Side-chain replacements in a minibinder against a viral glycosyltransferase

The target is a glycosyltransferase from a viral metagenome, possibly a single domain of it, with the sequence: MTKIPKQIIQTSIYKQPQYVIDMLKYHAPDWEYKHFTDKEIVQYFINHPIPEFPNIINRFWKIKRGEHKADLFRYYILYNEGGVYIDSDAMLKQNLDNIAKEYEYFSVNSYLEGTVFQGFLGAMPHNQIIYKALKDVYEINNDYLTEHYYVLTSNMYLFVHNNLYDFEYKLYRELKSDHEKACTVNDKNEIILIHYWKDKVIPNILDTKTSDEMRENSLSAHI

The starting design is a 64-residue minibinder with the sequence: MVDFSNLTEEEYEEMLEELLEQLDERFDRLEDNDDDDDALEEFEEFLEELDEFLEARREFLRRQ

Backbone model:
């Protein structure tokens, strides 16, 4: 029985095209889909105050980098409601039930040593790792955050790896292809998520490459 | 800065509706005029006011 609440959360400037929704429905048919623009994020904060984190709207706005704004929101909603956050330009490659299983938390160790990829993150409500991450982004000095782009992902790595937790959790791995594309893989090296780092142009959902094809393309680009 | 204490329940709900309308309008203005420093400053001041309102409304509801 899946422990993580069955909702998928995405953020982006514009609503997602239907092929993204169709892809999510194919791989996560029992999961509710929630998408948030910046205005909808502010509306979420209005409707879901967390007493420990007052003035959250002003905090969200004053964070300079969009990536860090997204971190604040994803930690906030995952802490409040649980679910799975998926980057707006990512593609699931396996059934989400098989990825979430009975874990109370999952994340992806980045190919950048000592950091967590923030684009694929699942948690139960009030998960302690998410709490630490939320408190971190809420409290960190704004100038320091702006100047240290990776500080949140590095701290998340420490929260995951330097503590013992009483819940079952999973740390997947990010692999990077030579075409600057990245993917998340499981312990069998099967691709579970494709990351779209540069190309926001829509891939054909039915025309997907295998992990071997991605690795071969990566190796030939290095030559 | 408006004092949001001591409103009635109806007044809190009317003001919330007004602030949500302003939020929508101010987002639209920023999207249409992304280089307007005055609009950005006014929006930032609005967000501070909105946070203060929400805190006052939360205290009112807690007392109910």
């Amino acid at each position: 029985m899946t422990k993580i609440p069955k909702q998928i959360i995405q953020t982006s400037i514009y609503k997602q095209p239907q092929y993204v929704i169709d892809m999510l429905k194919y791989h996560a048919p029992d999961w509710e889909y929630k998408h948030f623009t910046d205005k909808e994020i502010v509306q979420y904060f209005i409707n879901h105050p967390i007493p420990e984190f007052p003035n959250i709207i002003n905090r969200f706005w004053k964070i300079k980098r969009g990536e860090h704004k997204a971190d604040l929101f994803r930690y906030y909603i995952l802490y409040n409601e649980g679910g799975v956050y998926i980057d707006s330009d990512a593609m699931l490659k396996q059934n989400l039930d098989n990825i979430a299983k009975e874990y109370e938390y999952f994340s992806v160790n980045s190919y950048l040593e000592g950091t967590v990829f923030q684009g694929f993150l699942g948690a139960m409500p009030h998960n302690q790792i998410i709490y630490k991450a939320l408190k971190d982004v809420y409290e960190i000095n704004n100038d320091y955050l702006t100047e240290h782009y990776y500080v949140l992902t590095s701290n998340m790595y420490l929260f995951v790896h330097n503590n013992l937790y009483d819940f079952e959790y999973k740390l997947y791995r990010e692999l990077k292809s030579d075409h600057e594309k990245a993917c998340t893989v499981n312990d069998k090296n099967e691709i579970i998520l494709i990351h779209y780092w540069k190309d926001k142009v829509i891939p054909n959902i039915l025309d997907t490459k295998t992990s071997d094809e991605m690795r071969e393309n990566s190796l030939s680009a290095h030559i | 800065m408006v004092d949001f204490s001591n409103l009635t329940e109806e007044e809190y709900e009317e003001m919330l509706e007004e602030l949500l309308e302003q939020l929508d309008e101010r987002f639209d203005r920023l999207e249409d005029n992304d280089d307007d420093d005055d609009a950005l400053e006014e929006f930032e001041e609005f967000l501070e006011e909105l946070d203060e309102f929400l805190e006052a409304r939360r205290e009112f509801l807690r007392r109910q």

The target site comprises helical residues Asp38, Lys39, Val42, Gln43, Ile46, Asn47, Ile56, Ile57, Asn58 and Trp61, and loop residues Pro49, Ile50, Pro51, Pro54 and Asn55. In the starting design, the binder's first helix lies along the target from Asp38 to Ile46, while its second meets Ile46, Asn55, Ile57, Asn58, Trp61 and Lys62. All structures and binding outcomes here are computed, not measured. Each round modifies the best design so far, called the parent, and is compared with it.

1. The replacement E44I alters the binder's second helix, where Glu44 packs against the target's Trp61 and hydrogen-bonds to it. The variant is predicted to bind worse, and the starting design remains the parent. No reliable bound structure emerges. Isoleucine is greasy enough to lie against an indole ring but cannot accept a hydrogen bond, so the polar tip of Glu44 probably matters.

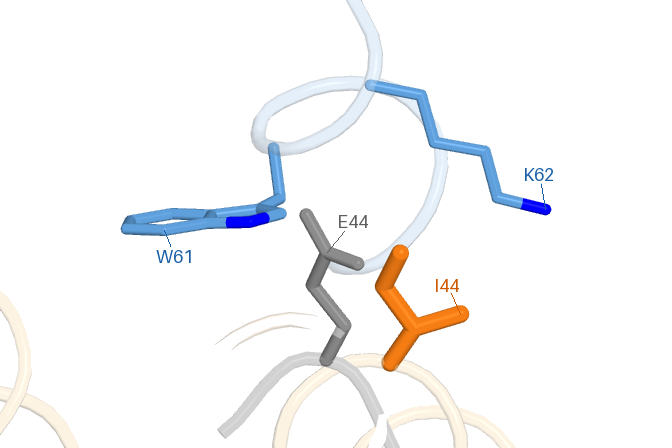
E44I beside target Trp61 and Lys62, with the old side chain in gray, the new one in orange and target residues in blue. In every panel, a dashed line is a polar contact in that particular model; the text goes by what most predictions agree on, which may be fewer bonds.

2. Y12F and E48V are made together. Binder Tyr12, in the first helix, has no consistent target contact, whereas Glu48, in the second, forms a salt bridge with the target's Lys62. Predicted binding is stronger, and both replacements are carried forward. Phe12 stays clear of the target, Val48 only grazes its Asn58, and the binder's Phe27 now reaches Trp61. The salt bridge appears dispensable, although the gain cannot be assigned to either replacement alone.

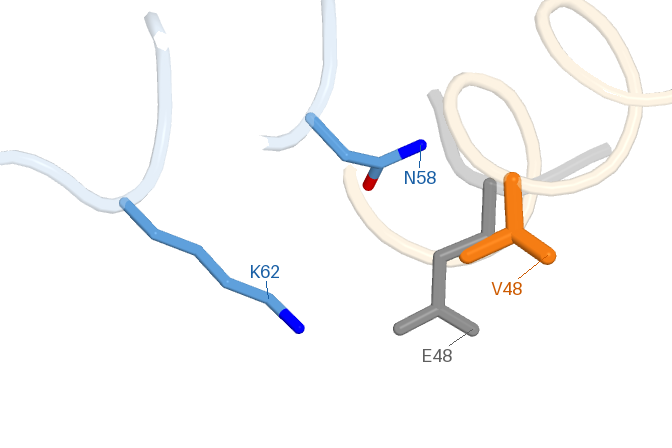
E48V with target Asn58 and Lys62.

3. L50H and D51R change neighbours in the second helix. Leu50 packs on the target's Ile46 and Ile57, while Asp51 rests against Asn55 and Ile57 and hydrogen-bonds to Asn58, including its backbone. This design is predicted to bind far worse and is dropped. Its placement on the target is uncertain, but either change could be harmful: histidine brings polarity to a hydrophobic patch, and arginine puts a long cation where a short hydrogen-bond acceptor sat.

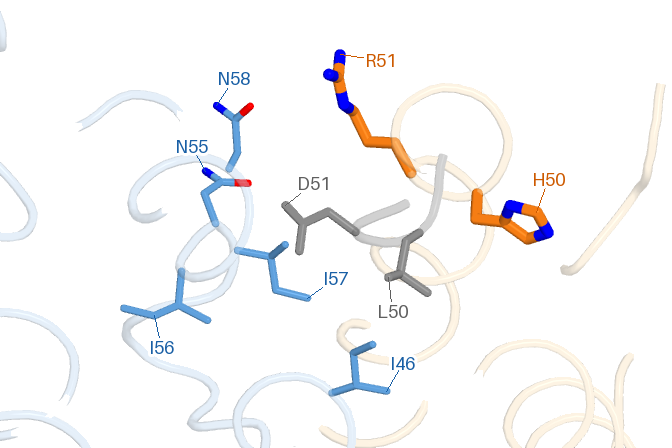
D51R and L50H with target Ile46, Asn55, Ile56, Ile57 and Asn58.

4. D24E lengthens by one methylene the first-helix aspartate that forms a salt bridge with the target's Lys39. Predicted binding is much weaker, so the parent stands. The variant has no dependable bound structure to inspect. Since the charge is preserved, the likely explanation is that this particular parent is sensitive to the geometry of the contact.

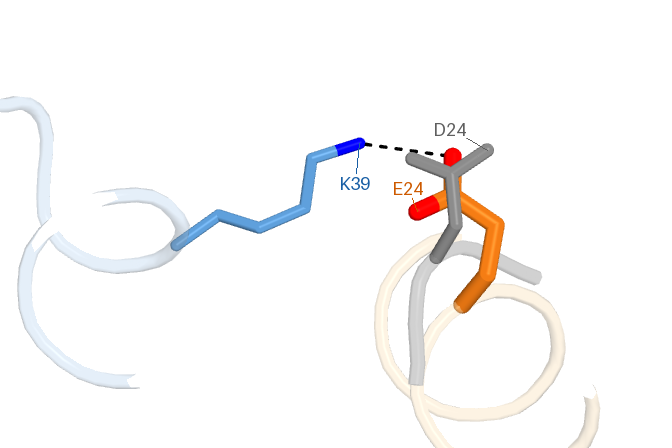
D24E next to target Lys39.

5. F27Q is paired with V48E. Phe27, in the binder's first helix, covers the target's Asp38, Lys39, Val42 and Trp61, and Val48 brushes Asn58. The pair is predicted to bind far worse and is discarded, with no well-defined complex. V48E merely restores the starting residue, so suspicion falls on the loss of the broad aromatic face at position 27, though the round does not isolate it.

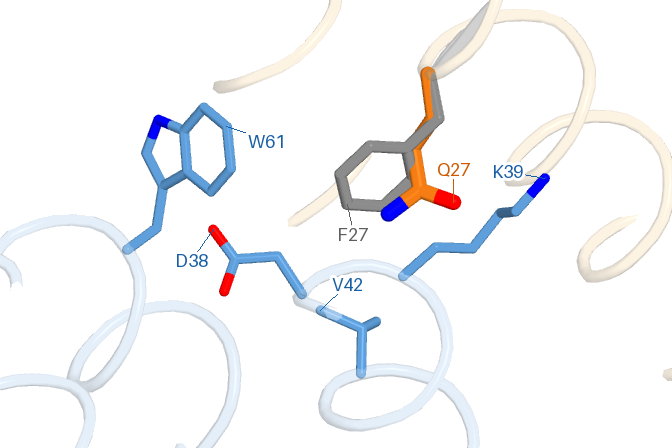
F27Q, laid onto the parent's pose, with target Asp38, Lys39, Val42 and Trp61.

6. L7F changes a binder loop residue with no regular target contact, and D24V removes the carboxylate that pairs with the target's Lys39. Predicted binding falls sharply, and neither replacement is kept. The binder's position is again unresolved. Loss of the salt bridge is a plausible cause in this parent, but an effect of Phe7 cannot be excluded.

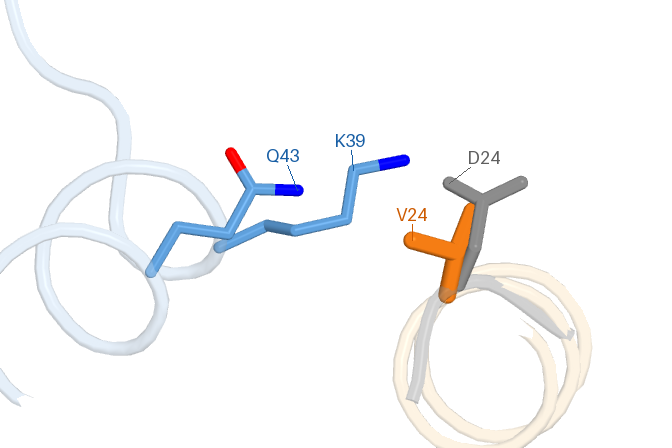
D24V, laid onto the parent's pose, with target Lys39 and Gln43.

7. L20Q puts an amide in place of a first-helix leucine that packs on the target's Ile46. The result is predicted to bind better and becomes the parent. Gln20 still lies on Ile46, and the binder's Asp24 gains a hydrogen bond to the target's Gln43, while binder Leu30 and Leu40 lose touch with Trp61. These changes suggest that the binder settles a little differently. Glutamine may suit the spot because its methylenes cover Ile46 while its tip is compatible with polar surroundings.

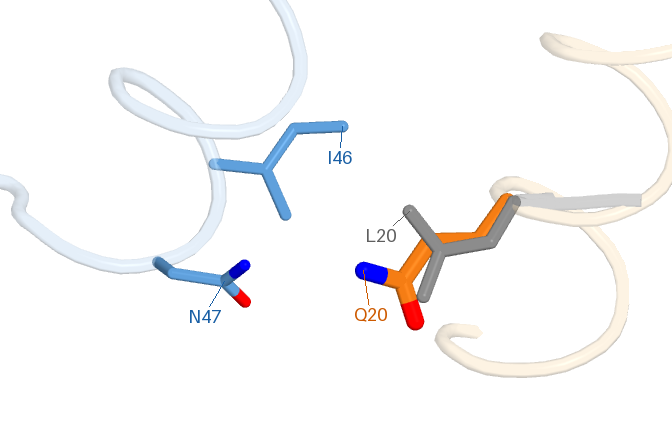
L20Q with target Ile46 and Asn47.

8. E44D and D51Q both fall in the second helix. Glu44 packs on and hydrogen-bonds to the target's Trp61, and Asp51 lies against Asn55 and Ile57, bonding to the backbone of Ile57 and Asn58. Much weaker binding is predicted, leaving the parent in place. No trustworthy complex is obtained. The shorter Asp44 may fail to reach the indole, and the longer, neutral Gln51 may fit the backbone poorly, but the two effects cannot be separated.

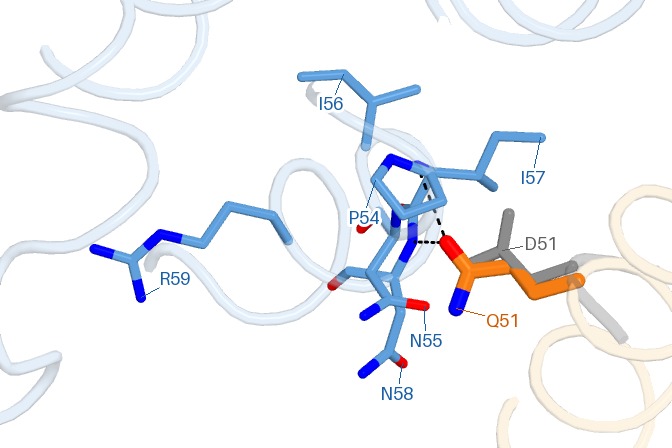
D51Q with target Pro54, Asn55, Ile56, Ile57, Asn58 and Arg59.

9. V2I adds a carbon to a loop residue near the binder's N-terminus that makes no lasting contact with the target. Predicted binding is essentially unchanged, and Val2 is retained. Ile2 also stays off the interface, which probably explains why this conservative replacement makes so little difference.

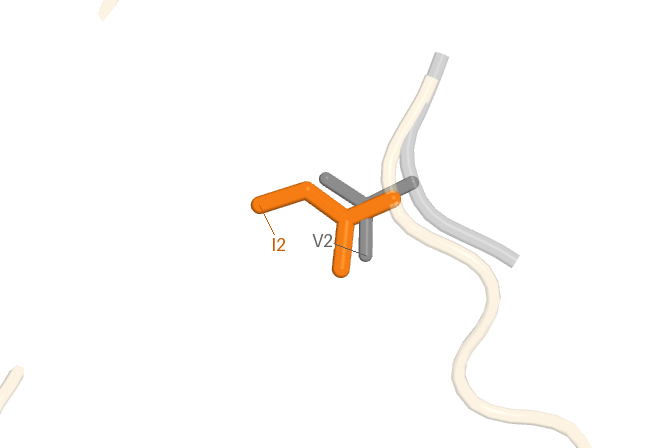
V2I, with no target residue close enough to be drawn.

10. L23F enlarges a first-helix residue that packs on the target's Val42, and E42A shortens a second-helix residue of the binder that has no stable target contact. The design is predicted to bind better, and both replacements pass to the new parent. Phe23 spans the target's Lys39 and Val42, while Ala42 remains off the interface. The binder's Gln20 gains a hydrogen bond to Asn47, Asp24 packs on Lys39, Leu30 returns to Trp61, and Phe27 leaves Val42. Wider coverage by the new ring is a likely contributor, but alanine also favors helix formation and may share the credit.

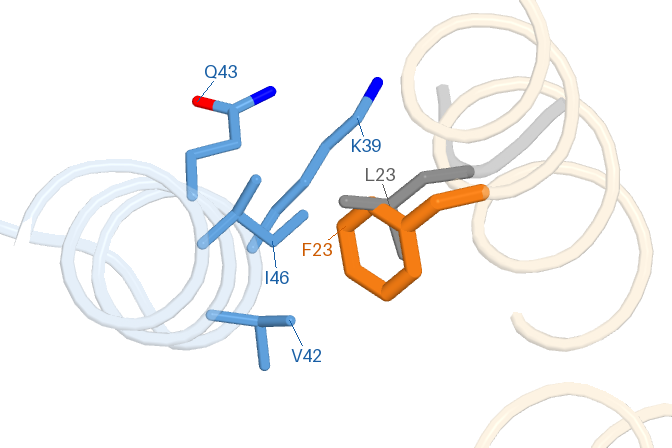
L23F with target Lys39, Val42, Gln43 and Ile46.

11. L16Y concerns a first-helix leucine at the margin of the interface, in only faint contact with the target's Ile46. Predicted binding strengthens, and the replacement is adopted. Tyr16 packs on Ile46 and hydrogen-bonds to the target's Asn47, which loses its bond to the binder's Gln20. Tyrosine seems well matched to this pair of neighbours, offering a ring to the hydrophobic one and a hydroxyl to the polar one.

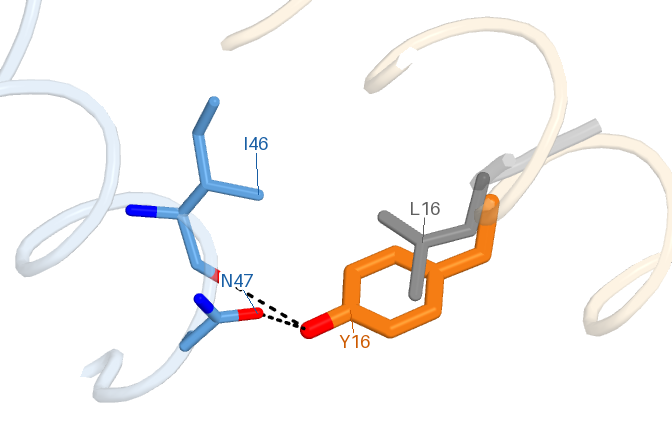
L16Y with target Ile46 and Asn47.

12. F43Y and L50F enlarge two residues of the second helix. Binder Phe43 packs on the target's Trp61, and Leu50 on Ile46 and Ile57. The variant is predicted to bind much worse and is set aside. With no credible bound structure, the cause is conjectural: the added hydroxyl may lack a partner, or a ring at position 50 may crowd the isoleucines. Histidine there was also part of an unfavorable pair, which is consistent with crowding but does not prove it.

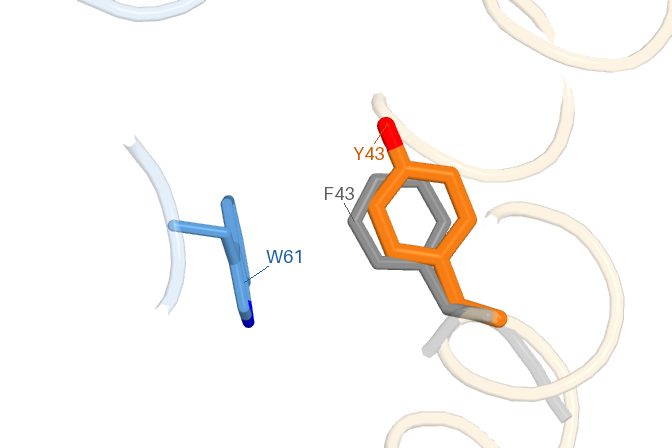
F43Y, laid onto the parent's pose, beside target Trp61.

13. D51E extends the binder aspartate that sits against the target's Asn55 and Ile57 and hydrogen-bonds to the backbone of Ile57 and Asn58. A large loss of binding is predicted, so Asp51 stays. The variant finds no definite placement. This round isolates position 51 and shows that negative charge is not enough. Backbone groups have little freedom to follow a displaced partner, so aspartate's short reach is probably what fits, in keeping with the results for the longer arginine and glutamine.

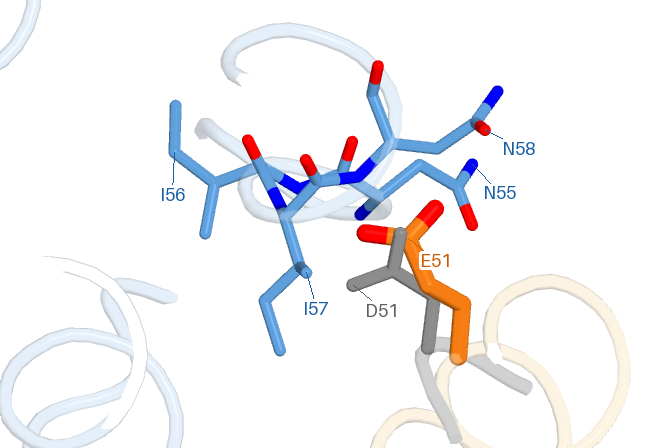
D51E, laid onto the parent's pose, with target Asn55, Ile56, Ile57 and Asn58.

14. L7F, in the binder loop that has no settled target contact, is now combined with R58L, which replaces a second-helix arginine lying on the target's Pro51. This combination is predicted to bind better, and both replacements are kept. Leu58 packs on Pro49 as well as Pro51, and the binder's Arg62 also comes to rest on Pro51. Phe7 remains away from the target. Proline rings offer a nonpolar surface that should suit leucine, making R58L the likelier contributor, although it is not tested alone.

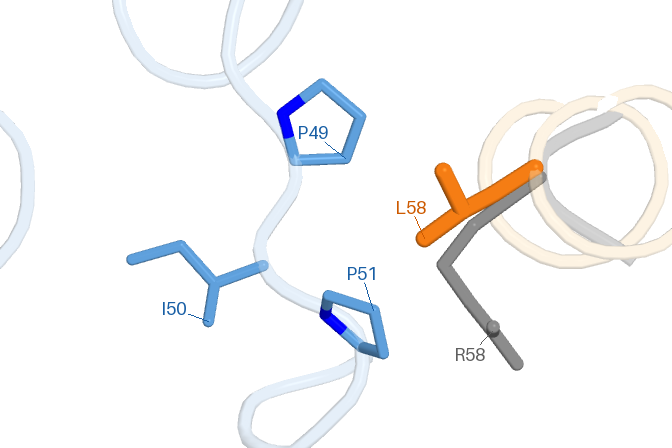
R58L with target Pro49, Ile50 and Pro51.

15. Q20K and D24V modify the first helix, where Gln20 packs on the target's Ile46, and Asp24 packs on Lys39 and hydrogen-bonds to Gln43. Predicted binding stays about level, and the parent is retained. Lys20 keeps the Ile46 contact and Val24 the Lys39 contact, but the bond to Gln43 disappears, as does the packing of binder Arg62 on Pro51. Lysine's methylenes can presumably do the work of glutamine's, though one replacement could be masking the effect of the other.

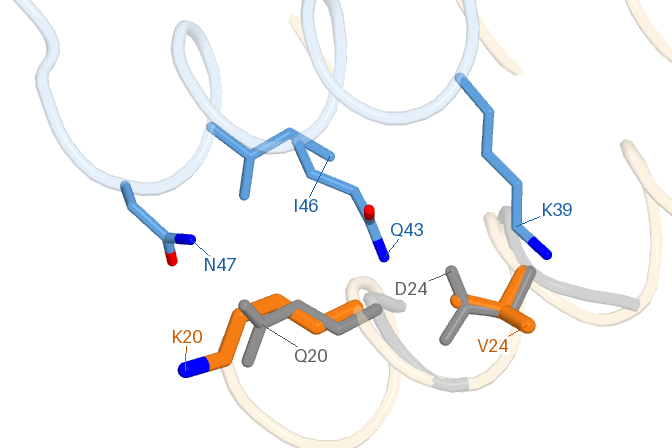
D24V and Q20K with target Lys39, Gln43, Ile46 and Asn47.

16. F27R replaces the first-helix ring that packs on the target's Asp38 and Lys39, and E55M replaces a second-helix glutamate lying on Pro54. The design is predicted to bind worse and is not kept. Arg27 touches Lys39, bringing like charges close together, while Met55 spreads over Pro49, Pro51 and Pro54. The binder's Phe23 moves off Lys39, Gln43 and Ile46 toward Ile57, Gln20 bonds to Gln43, and Leu30 contacts Trp61. Repulsion and the loss of the ring may outweigh any benefit from methionine, but neither replacement is isolated.

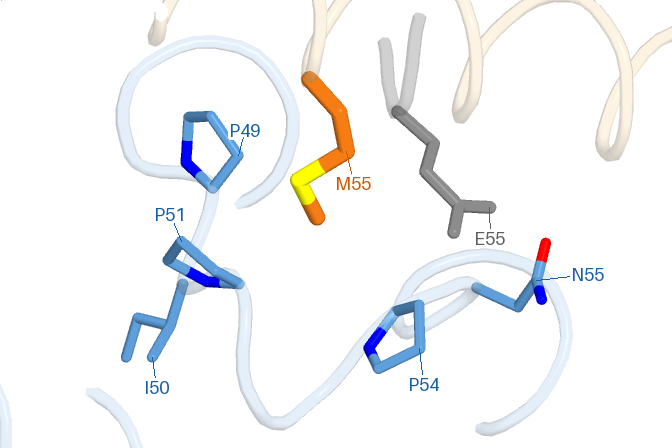
E55M with target Pro49, Ile50, Pro51, Pro54 and Asn55.

17. D24V is made alone, at the aspartate that packs on the target's Lys39 and hydrogen-bonds to Gln43. The variant is predicted to bind about as well as the parent, which is retained. Val24 preserves the packing on Lys39 without the hydrogen bond. The contrast with rounds 4 and 6 suggests that position 24 matters less once other contacts have developed, perhaps because the parent's Asp28 now supplies a salt bridge to Lys39.

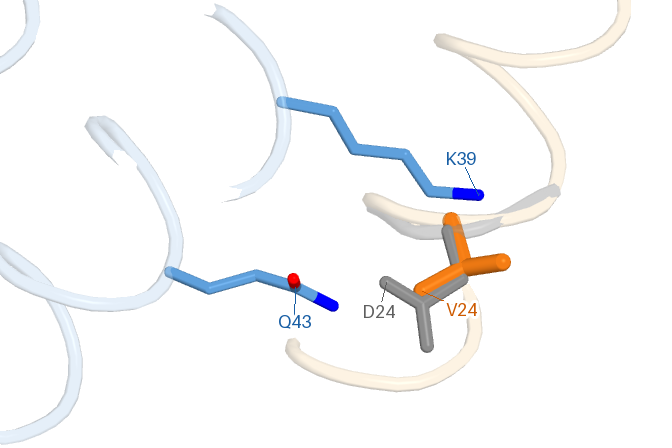
D24V with target Lys39 and Gln43.

The best design is the one from round 14, carrying L7F, Y12F, L16Y, L20Q, L23F, E42A, E48V and R58L. It is predicted to bind far better than the starting design, and its interface is modelled with confidence.

Its sequence is: MVDFSNFTEEEFEEMYEELQEQFDERFDRLEDNDDDDDALEAFEEFLVELDEFLEARLEFLRRQ

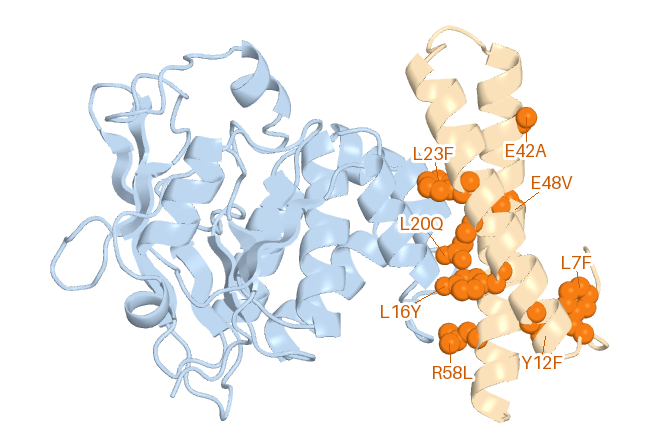
The whole final complex, with the target in pale blue, the binder in pale orange and side chains that differ from the start as orange spheres.

Along the binder's first helix, the predictions favor aromatic coverage with polar groups at the edges. Tyr16 serves the target's Ile46 and Asn47, Phe23 covers Lys39, Val42, Gln43 and Ile46, and Phe27 lies on Asp38 and Lys39. Position 20 does better with glutamine than with leucine beside Ile46. Binder Asp28 pairs with Lys39, while position 24 accepts aspartate or valine in the developed interface.

Along the second helix, the predictions favor a short carboxylate at position 51 against the backbone of target Ile57 and Asn58, and glutamate at position 44 to bond with Trp61. Binder Phe43 and Leu47 also pack on that tryptophan, Leu47, Leu50 and Leu54 cover the Ile46 and Ile57 patch, and Leu58 extends the nonpolar contact to Pro49 and Pro51. The salt bridge to target Lys62 appears optional. Lengthening Asp51 or making position 44 nonpolar is disfavored on the evidence of single replacements. On the less direct evidence of pairs, it also seems best to avoid polar or cationic residues at position 27 and rings at position 50.